# Substitutions in a nanobody against a Haloarculaceae thioredoxin domain-containing protein

The target is a thioredoxin domain-containing protein from Haloarculaceae.

Target sequence, possibly a single domain: MDTKTEHSVQTVETRDELDDVLATADRVLVMVRTTGCTICKSMEPILDIAAKATDATVVVFNPKHDLDAVEAFDVRSVPTFLLFADGDLIHRRADGFVPAEELIEFTESGSESDV

Starting nanobody, numbered sequentially along the chain: EVQLVESGGGVVQPGGSLRLSCAASGFTFDNVNLYWYRQAAGIERELIASIFDDGWIDYVDSVKGRFTISRDNSENTMYLQMNSLRAEDTGLYYCAALRLYPEGSDLRTYWGQGTLVTVSS

The predicted pose of the binder on its target:
């Protein structure tokens, strides 16, 4: 019996697919990547840990087909991590490899309004 | 220093043809995905065709079968052959590029200034 559905990392390639996830989940961690990104590949097991350790929905977004999404989120490097709460982007970081403890903390960070 | 420059726009009658070019300076098309967008007056720009570094090509339904995208990496130039032009094809045509680095550390987007295509009787 093979089941691998709960808390698994989802992959999307378009802004519409990403928006669908954002509409259905309260907290979404997005890793923006490209094909061939070595650091992004190294993050795969870390994303699995974050998906199991937090209540967030975890998404990998490869915007190969959606240049407008790259610009809308001002993605200048990969991996870029975006944290959405209730459909709103609340935090971002683009620091290369992120250890599991730091990614969990980032994913669980609260909404901080203008400080 | 880095530029995309479109050319080939003009006025043409319905049913006519145009060939647009997009020439790059300041970078090569290695690891670059390329796009044609168009913008009619009062409307947000729309993607109409794309051609990726790995050879993948796509078109929106409204141009499929009439437009052909191609690229010549040795000349750092992308093309859009537009056949069977219609009045609704009128607009400002932009080329755009997404530069991919194999390590995935940097992404760069580039846009041309556009070339005007007018299809009028």
């Amino acid at each position: 019996m093979d089941t691998k559905t709960e808390h698994s990392v989802q992959t999307v390639e378009t802004r519409d697919e990403l928006d669908d996830v954002l509409a259905t989940a309260d907290r979404v961690l997005v890793m923006v990547r490209t094909t061939g990104c070595t650091i992004c590949k190294s993050m795969e097991p870390i994303l699995d840990i974050a998906a199991k350790a937090t209540d967030a929905t975890v998404v990998v977004f490869n915007p190969k087909h959606d240049l407008d999404a790259v610009e809308a989120f001002d993605v200048r490097s990969v991996p870029t991590f975006l944290l959405f709460a209730d459909g709103d982007l609340i935090h971002r970081r683009a620091d290369g490899f992120v250890p599991a403890e730091e990614l969990i903390e980032f994913t669980e960070s609260g909404s901080e309004s203008d400080v | 220093e880095v530029q995309l420059v479109e050319s080939g726009g003009g006025v043409v009658q319905p049913g006519g043809s145009l060939r647009l070019s997009c020439a790059a300076s300041g970078f090569t098309f290695d690891n670059v995905n390329l796009y044609w967008y168009r913008q009619a007056a009062g409307i947000e720009r729309e993607l109409i065709a794309s051609i990726f570094d790995d050879g993948w090509i796509d078109y929106v339904d409204s141009v499929k079968g009439r437009f052909t995208i191609s690229r010549d990496n040795s000349e750092n130039t992308m093309y859009l052959q537009m056949n069977s032009l219609r009045a609704e094809d009128t607009g400002l045509y932009y080329c755009a590029a997404l530069r991919l680095y194999p390590e995935g550390s940097d992404l760069r987007t580039y846009w041309g200034q556009g070339t005007l295509v007018t299809v009028s009787s």

All structures and outcomes here are computed predictions, and none has been confirmed by experiment.

Variant 1. Valine in place of Leu100, in the nanobody's CDR3, ranks about level with the starting design, which remains the incumbent. Leucine rests against target Thr34, whereas the shorter valine only grazes it. A new backbone hydrogen bond between binder Glu103 and target Thr38 may offset the loss.

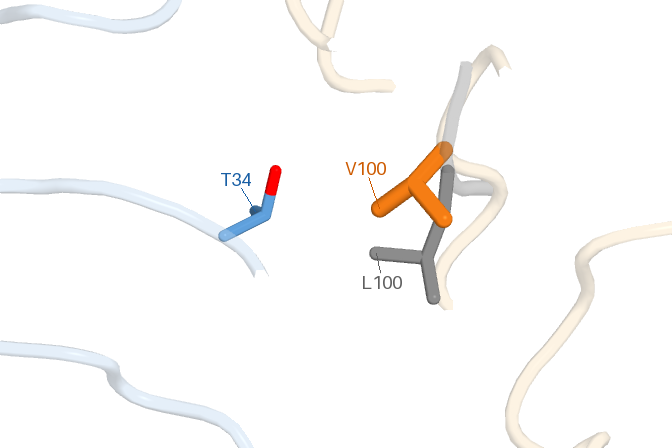
Valine in place of Leu100 beside target Thr34, with the old side chain gray, the new one orange and target residues blue. Throughout, dashed lines are the polar contacts of just the one model drawn; the text counts only contacts that most of the models share.

Variant 2. Lysine in place of Tyr35, in CDR1, ranks far worse than the incumbent. The tyrosine ring lies against target Leu67, and with lysine no reliable binding arrangement emerges. A flexible, charged side chain is probably a poor cover for that hydrophobic residue.

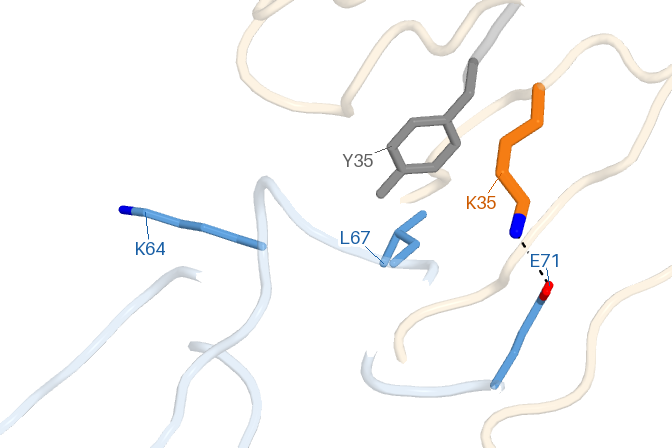
Lysine in place of Tyr35, with target Lys64, Leu67 and Glu71.

Variant 3. Lysine in place of Phe52, in CDR2, is predicted to impair binding severely. Phenylalanine leans on target Lys64, so the substitution may bring two positive charges together. The variant's placement is too uncertain to confirm this.

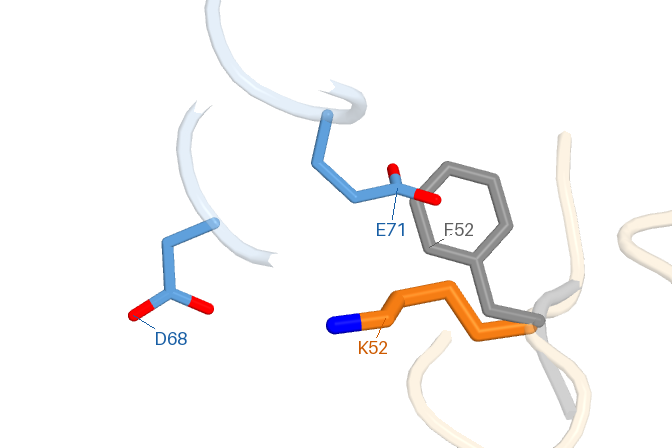
Lysine in place of Phe52, with target Asp68 and Glu71 and the old binder overlaid on the new pose.

Variant 4. Threonine in place of Trp56, in CDR2, leaves the ranking essentially unchanged. Tryptophan sits against target His65, while threonine finds no lasting partner, and binder Arg108 comes near the like-charged target Arg76. The large ring appears to contribute little, though the incumbent keeps it.

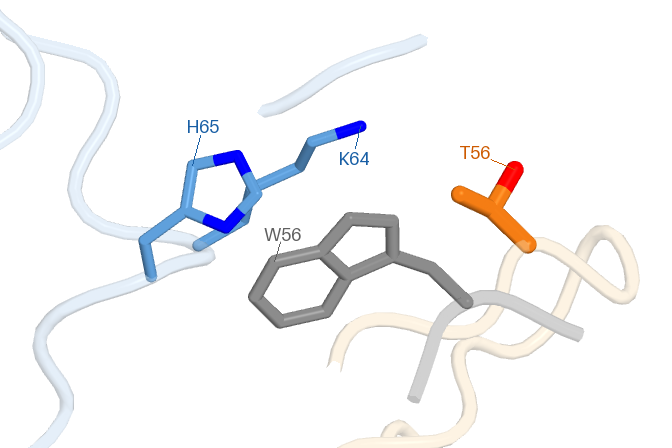
Threonine in place of Trp56, with target Lys64 and His65.

Variant 5. With glutamate in place of Asp54 in CDR2 and tyrosine in place of Leu107 in CDR3, the nanobody underperforms in silico. Asp54 has no stable contact, but Leu107 meets target Val78 and shares a backbone hydrogen bond with target Arg76. Tyrosine may be too bulky there, although the modelled complex is unreliable and neither substitution is tested alone.

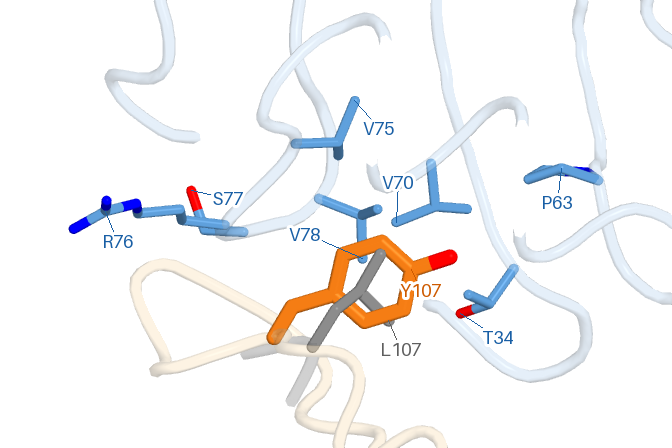
Tyrosine in place of Leu107, with target Thr34, Pro63, Val70 and Val75 through Val78.

Variant 6. Glutamine in place of Glu103, in CDR3, makes no appreciable difference in silico and is not kept. Glutamate brushes target Ile39, and glutamine brushes both Thr38 and Ile39. The negative charge seems dispensable at this edge of the interface.

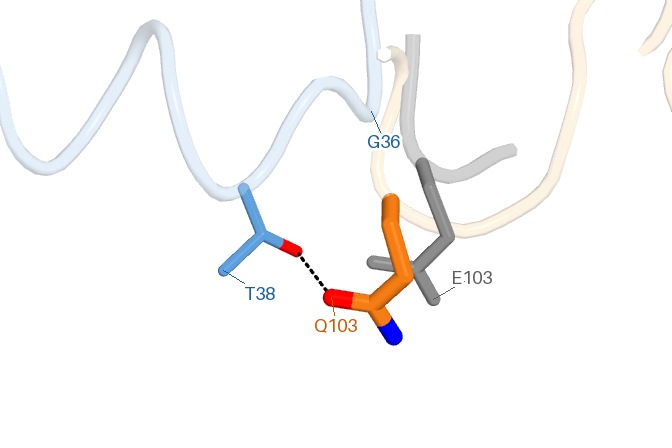
Glutamine in place of Glu103, with target Gly36 and Thr38.

Variant 7. Tryptophan in place of Asp54 in CDR2, together with asparagine in place of Asp106 in CDR3, ranks worse. In the incumbent, Asp54 lacks a consistent partner and Asp106 only skims target Arg76 and Ser77. The variant cannot be placed with confidence, and such sparse contacts do not explain the decline.

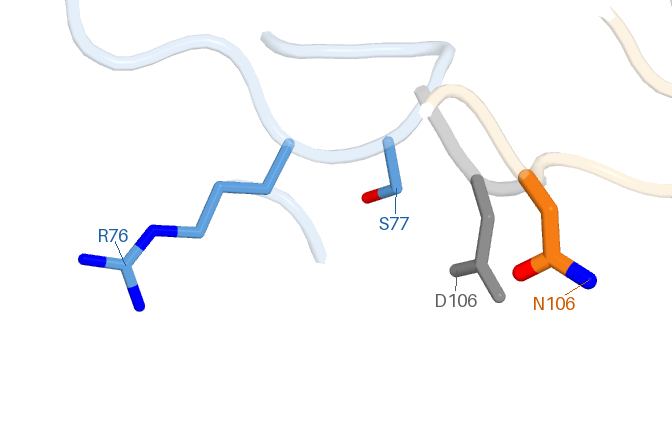
Asparagine in place of Asp106, with target Arg76 and Ser77.

Variant 8. Tyrosine in place of Leu98, in CDR3, is predicted to impair binding. Leu98 is one of several binder residues gathered around target Leu67. The variant has no dependable bound structure, but a larger ring with a polar tip could plausibly crowd this cluster.

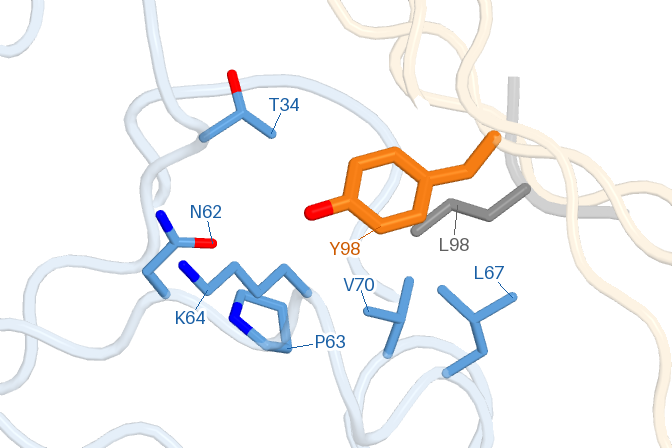
Tyrosine in place of Leu98, with target residues including Pro63, Leu67 and Val70.

Variant 9. Aspartate in place of Leu107 underperforms the incumbent by a wide margin in silico. Leucine offers target Val78 a nonpolar surface while its backbone pairs with target Arg76, and with aspartate the binding mode becomes uncertain. Burying a short, charged group there is likely to be costly.

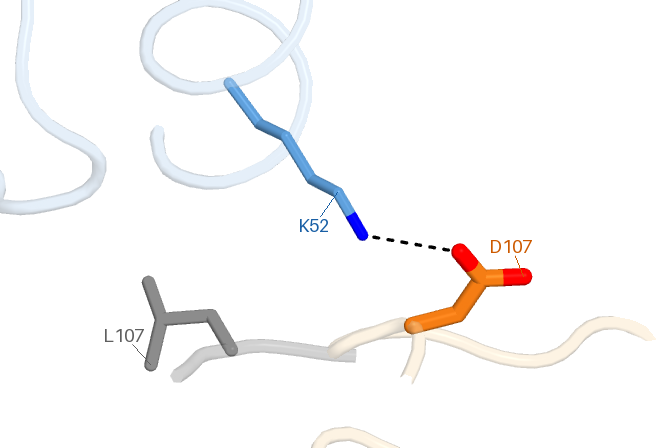
Aspartate in place of Leu107, with target Lys52 and the old binder overlaid on the new pose.

Variant 10. Leucine in place of Glu103 ranks worse. Glutamate makes only glancing contact with target Ile39, and the variant settles into no convincing pose, so the contacts leave the result unexplained. Since glutamine is tolerated, the position may prefer a polar side chain.

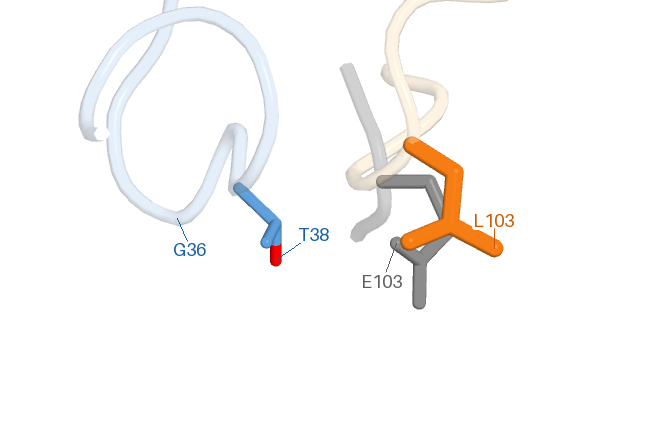
Leucine in place of Glu103, with target Gly36 and Thr38.

Variant 11. Alanine in place of Phe52 outperforms the starting design in silico and becomes the incumbent. The nanobody shifts, and alanine meets target Thr35 where the ring met Lys64. Binder Asn33 and Tyr37 gain hydrogen bonds to the backbones of target Thr35 and Lys64, respectively, and Tyr37 reaches target His65. In exchange, binder Leu107 leaves target Val78 and binder Trp111 loses its hydrogen bond to target Glu71. A small, neutral residue may let the whole face seat better.

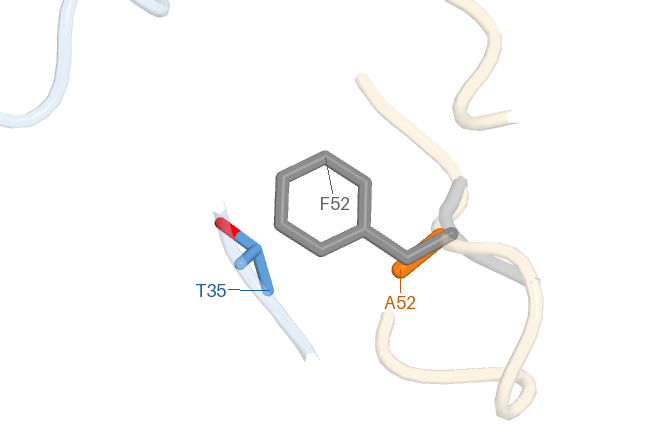
Alanine in place of Phe52, with target Thr35 and the old binder overlaid on the new pose.

Variant 12. Serine in place of Gly104 and glycine in place of Ser105, both in CDR3, are predicted to improve binding greatly, and both pass into the incumbent. The old pair only skims the target around Arg76 and Ser77. Now Ser104 grazes target Ile39 and Val78, and Gly105 forms a backbone hydrogen bond with Val78. The pose shifts again: binder Tyr35 takes over the bond to the target Lys64 backbone and rests on target His65, binder Tyr37 bonds to target Asp68, and binder Asn33 releases target Thr35. Glycine's flexibility may allow the new backbone pairing, but the credit belongs to the pair.

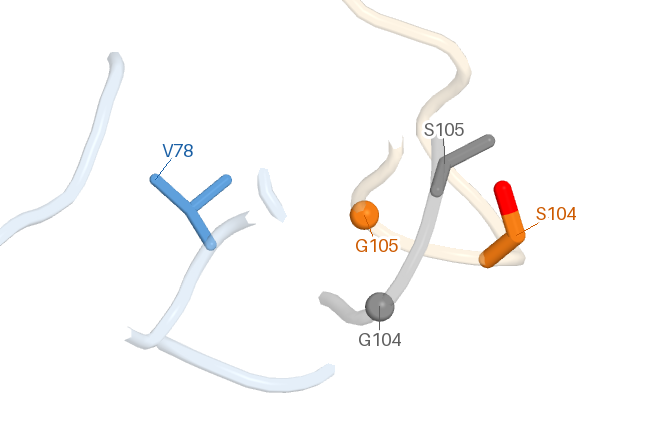
Serine in place of Gly104 and glycine in place of Ser105, with target Val78 and the old binder overlaid on the new pose.

Variant 13. Tryptophan in place of Leu107 ranks far worse. Leucine now lies along target Val75 through Val78. Tryptophan keeps the backbone bond to target Arg76, adds a hydrogen bond to the Val75 backbone and reaches Val32, Thr34 and Val70. However, binder Ser50, Leu98 and Leu100 lose their packing against target His65, Val70 and Gly36, respectively. The larger residue seems to gain its contacts at the expense of others.

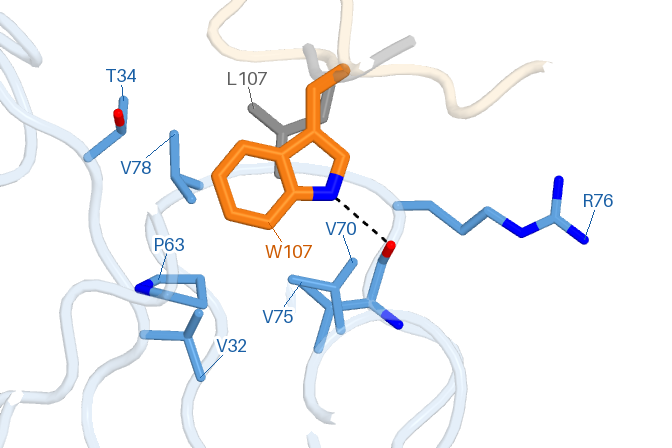
Tryptophan in place of Leu107, with target residues including Val32, Thr34, Val70, Val75 and Arg76.

Variant 14. Arginine in place of Tyr35 is predicted to impair binding sharply. Tyrosine covers target His65 and Leu67 and bonds to the Lys64 backbone, whereas arginine yields no trustworthy complex. Together with the lysine result, this suggests that a long, positive side chain does not suit the site.

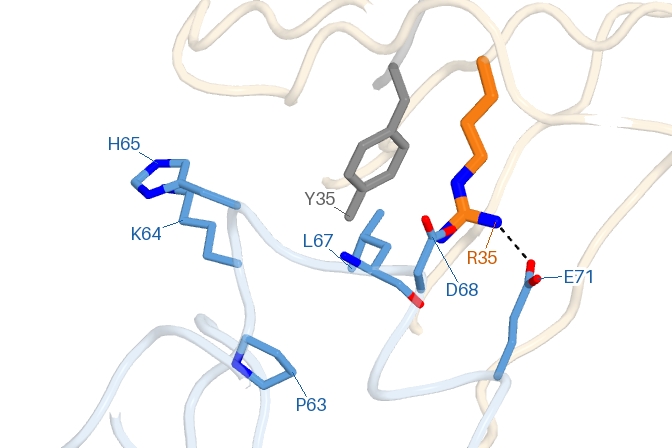
Arginine in place of Tyr35, with target residues including Lys64, His65 and Leu67.

Variant 15. Tryptophan in place of Ser104 underperforms heavily in silico. Serine lightly touches target Ile39 and Val78, while tryptophan holds no steady contact. Binder Leu100 also comes away from target Gly36 and Cys37, and binder Leu107 from target Val78, suggesting that bulk here displaces the loop.

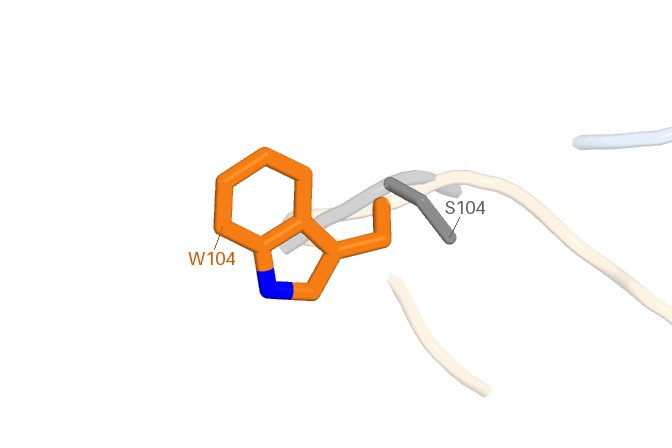
Tryptophan in place of Ser104, with the old binder overlaid on the new pose and no target residue near enough to draw.

Variant 16. Aspartate in place of Trp56 ranks better and is carried into the incumbent. In the current pose, tryptophan hardly reaches target Lys64 and His65. Aspartate lies against both, forming a salt bridge with the lysine and a hydrogen bond with the histidine, and the backbone of binder Pro102 gains a bond to target Thr38. These gains apparently outweigh the nearby negative charge of target Glu13. Threonine's lack of effect points to charge as the useful feature, although it is tested in an earlier pose.

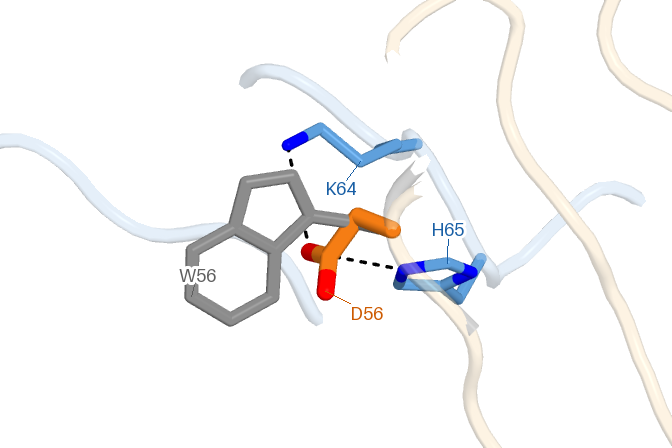
Aspartate in place of Trp56, with target Lys64 and His65.

Variant 17. The combination of glutamine in place of Tyr35 and threonine in place of Leu100 ranks worse. Glutamine still touches target His65 and Leu67 and bonds to their backbones and that of Lys64. Threonine meets target Thr34 instead of Gly36 and Cys37. Binder Tyr37 trades its bond to target Asp68 for bonds to the target backbone, binder Pro102 loses its new bond to Thr38, and binder Leu107 leaves Ser77. Extra hydrogen bonds may not repay the lost nonpolar surface, but either substitution could be responsible.

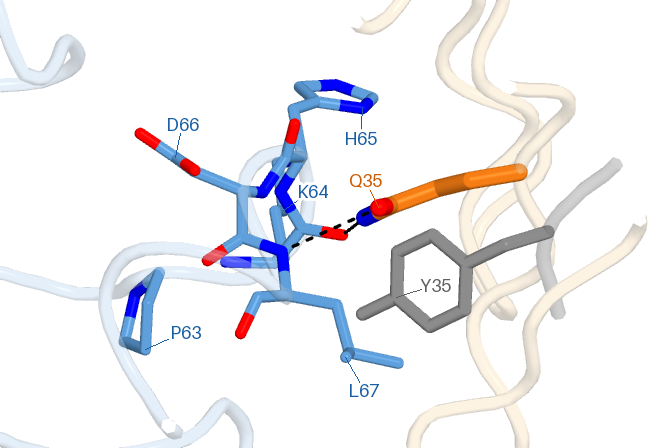
Glutamine in place of Tyr35, with target Pro63 through Leu67.

Variant 18. Phenylalanine in place of Tyr35, with isoleucine in place of Asp106, ranks on a par with the incumbent, which is retained. Phenylalanine still covers target His65 and Leu67 but cannot hydrogen bond to the Lys64 backbone, a role that binder Asn33 takes up. Isoleucine, like aspartate, only brushes target Arg76 and Ser77. Unless the two substitutions offset each other, the ring at position 35 seems to matter more than its hydroxyl.

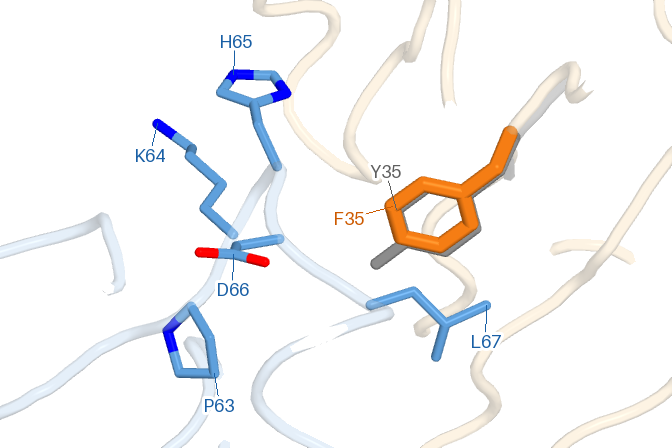
Phenylalanine in place of Tyr35, with target Pro63 through Leu67.

The best design overall is variant 16, which ranks far better than the start and has a confidently predicted interface. It carries alanine in place of Phe52, aspartate in place of Trp56, serine in place of Gly104 and glycine in place of Ser105.

Final sequence: EVQLVESGGGVVQPGGSLRLSCAASGFTFDNVNLYWYRQAAGIERELIASIADDGDIDYVDSVKGRFTISRDNSENTMYLQMNSLRAEDTGLYYCAALRLYPESGDLRTYWGQGTLVTVSS

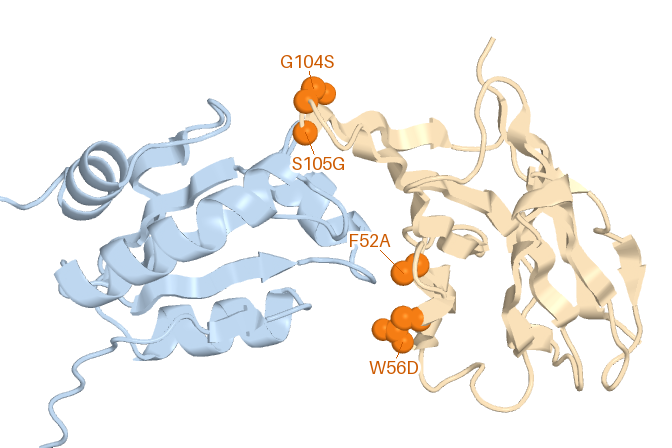
The whole final complex, with the target pale blue, the binder pale orange and side chains that differ from the start as orange spheres.

The predictions favor a binder that surrounds target Leu67, here with Tyr35, Tyr37, Leu98, Thr109 and Trp111. An aromatic ring suits position 35, and leucine suits position 98. Along target Val75 through Val78, they favor leucine at binder position 107 and backbone pairing through Gly105 and Leu107, with a small residue at 104. Binder Leu100 and Pro102 hold the target's Gly36 to Thr38 stretch.

Near target Lys64 and His65, the preference is for a small, neutral residue at binder position 52 and an acidic one at 56, which joins Asp54 in pairing with the lysine. Framework Arg45 adds a salt bridge to target Glu71. The predictions argue against positive charge at binder positions 35 and 52, aspartate at 107, leucine at 103, and large aromatic side chains at 98, 104 and 107.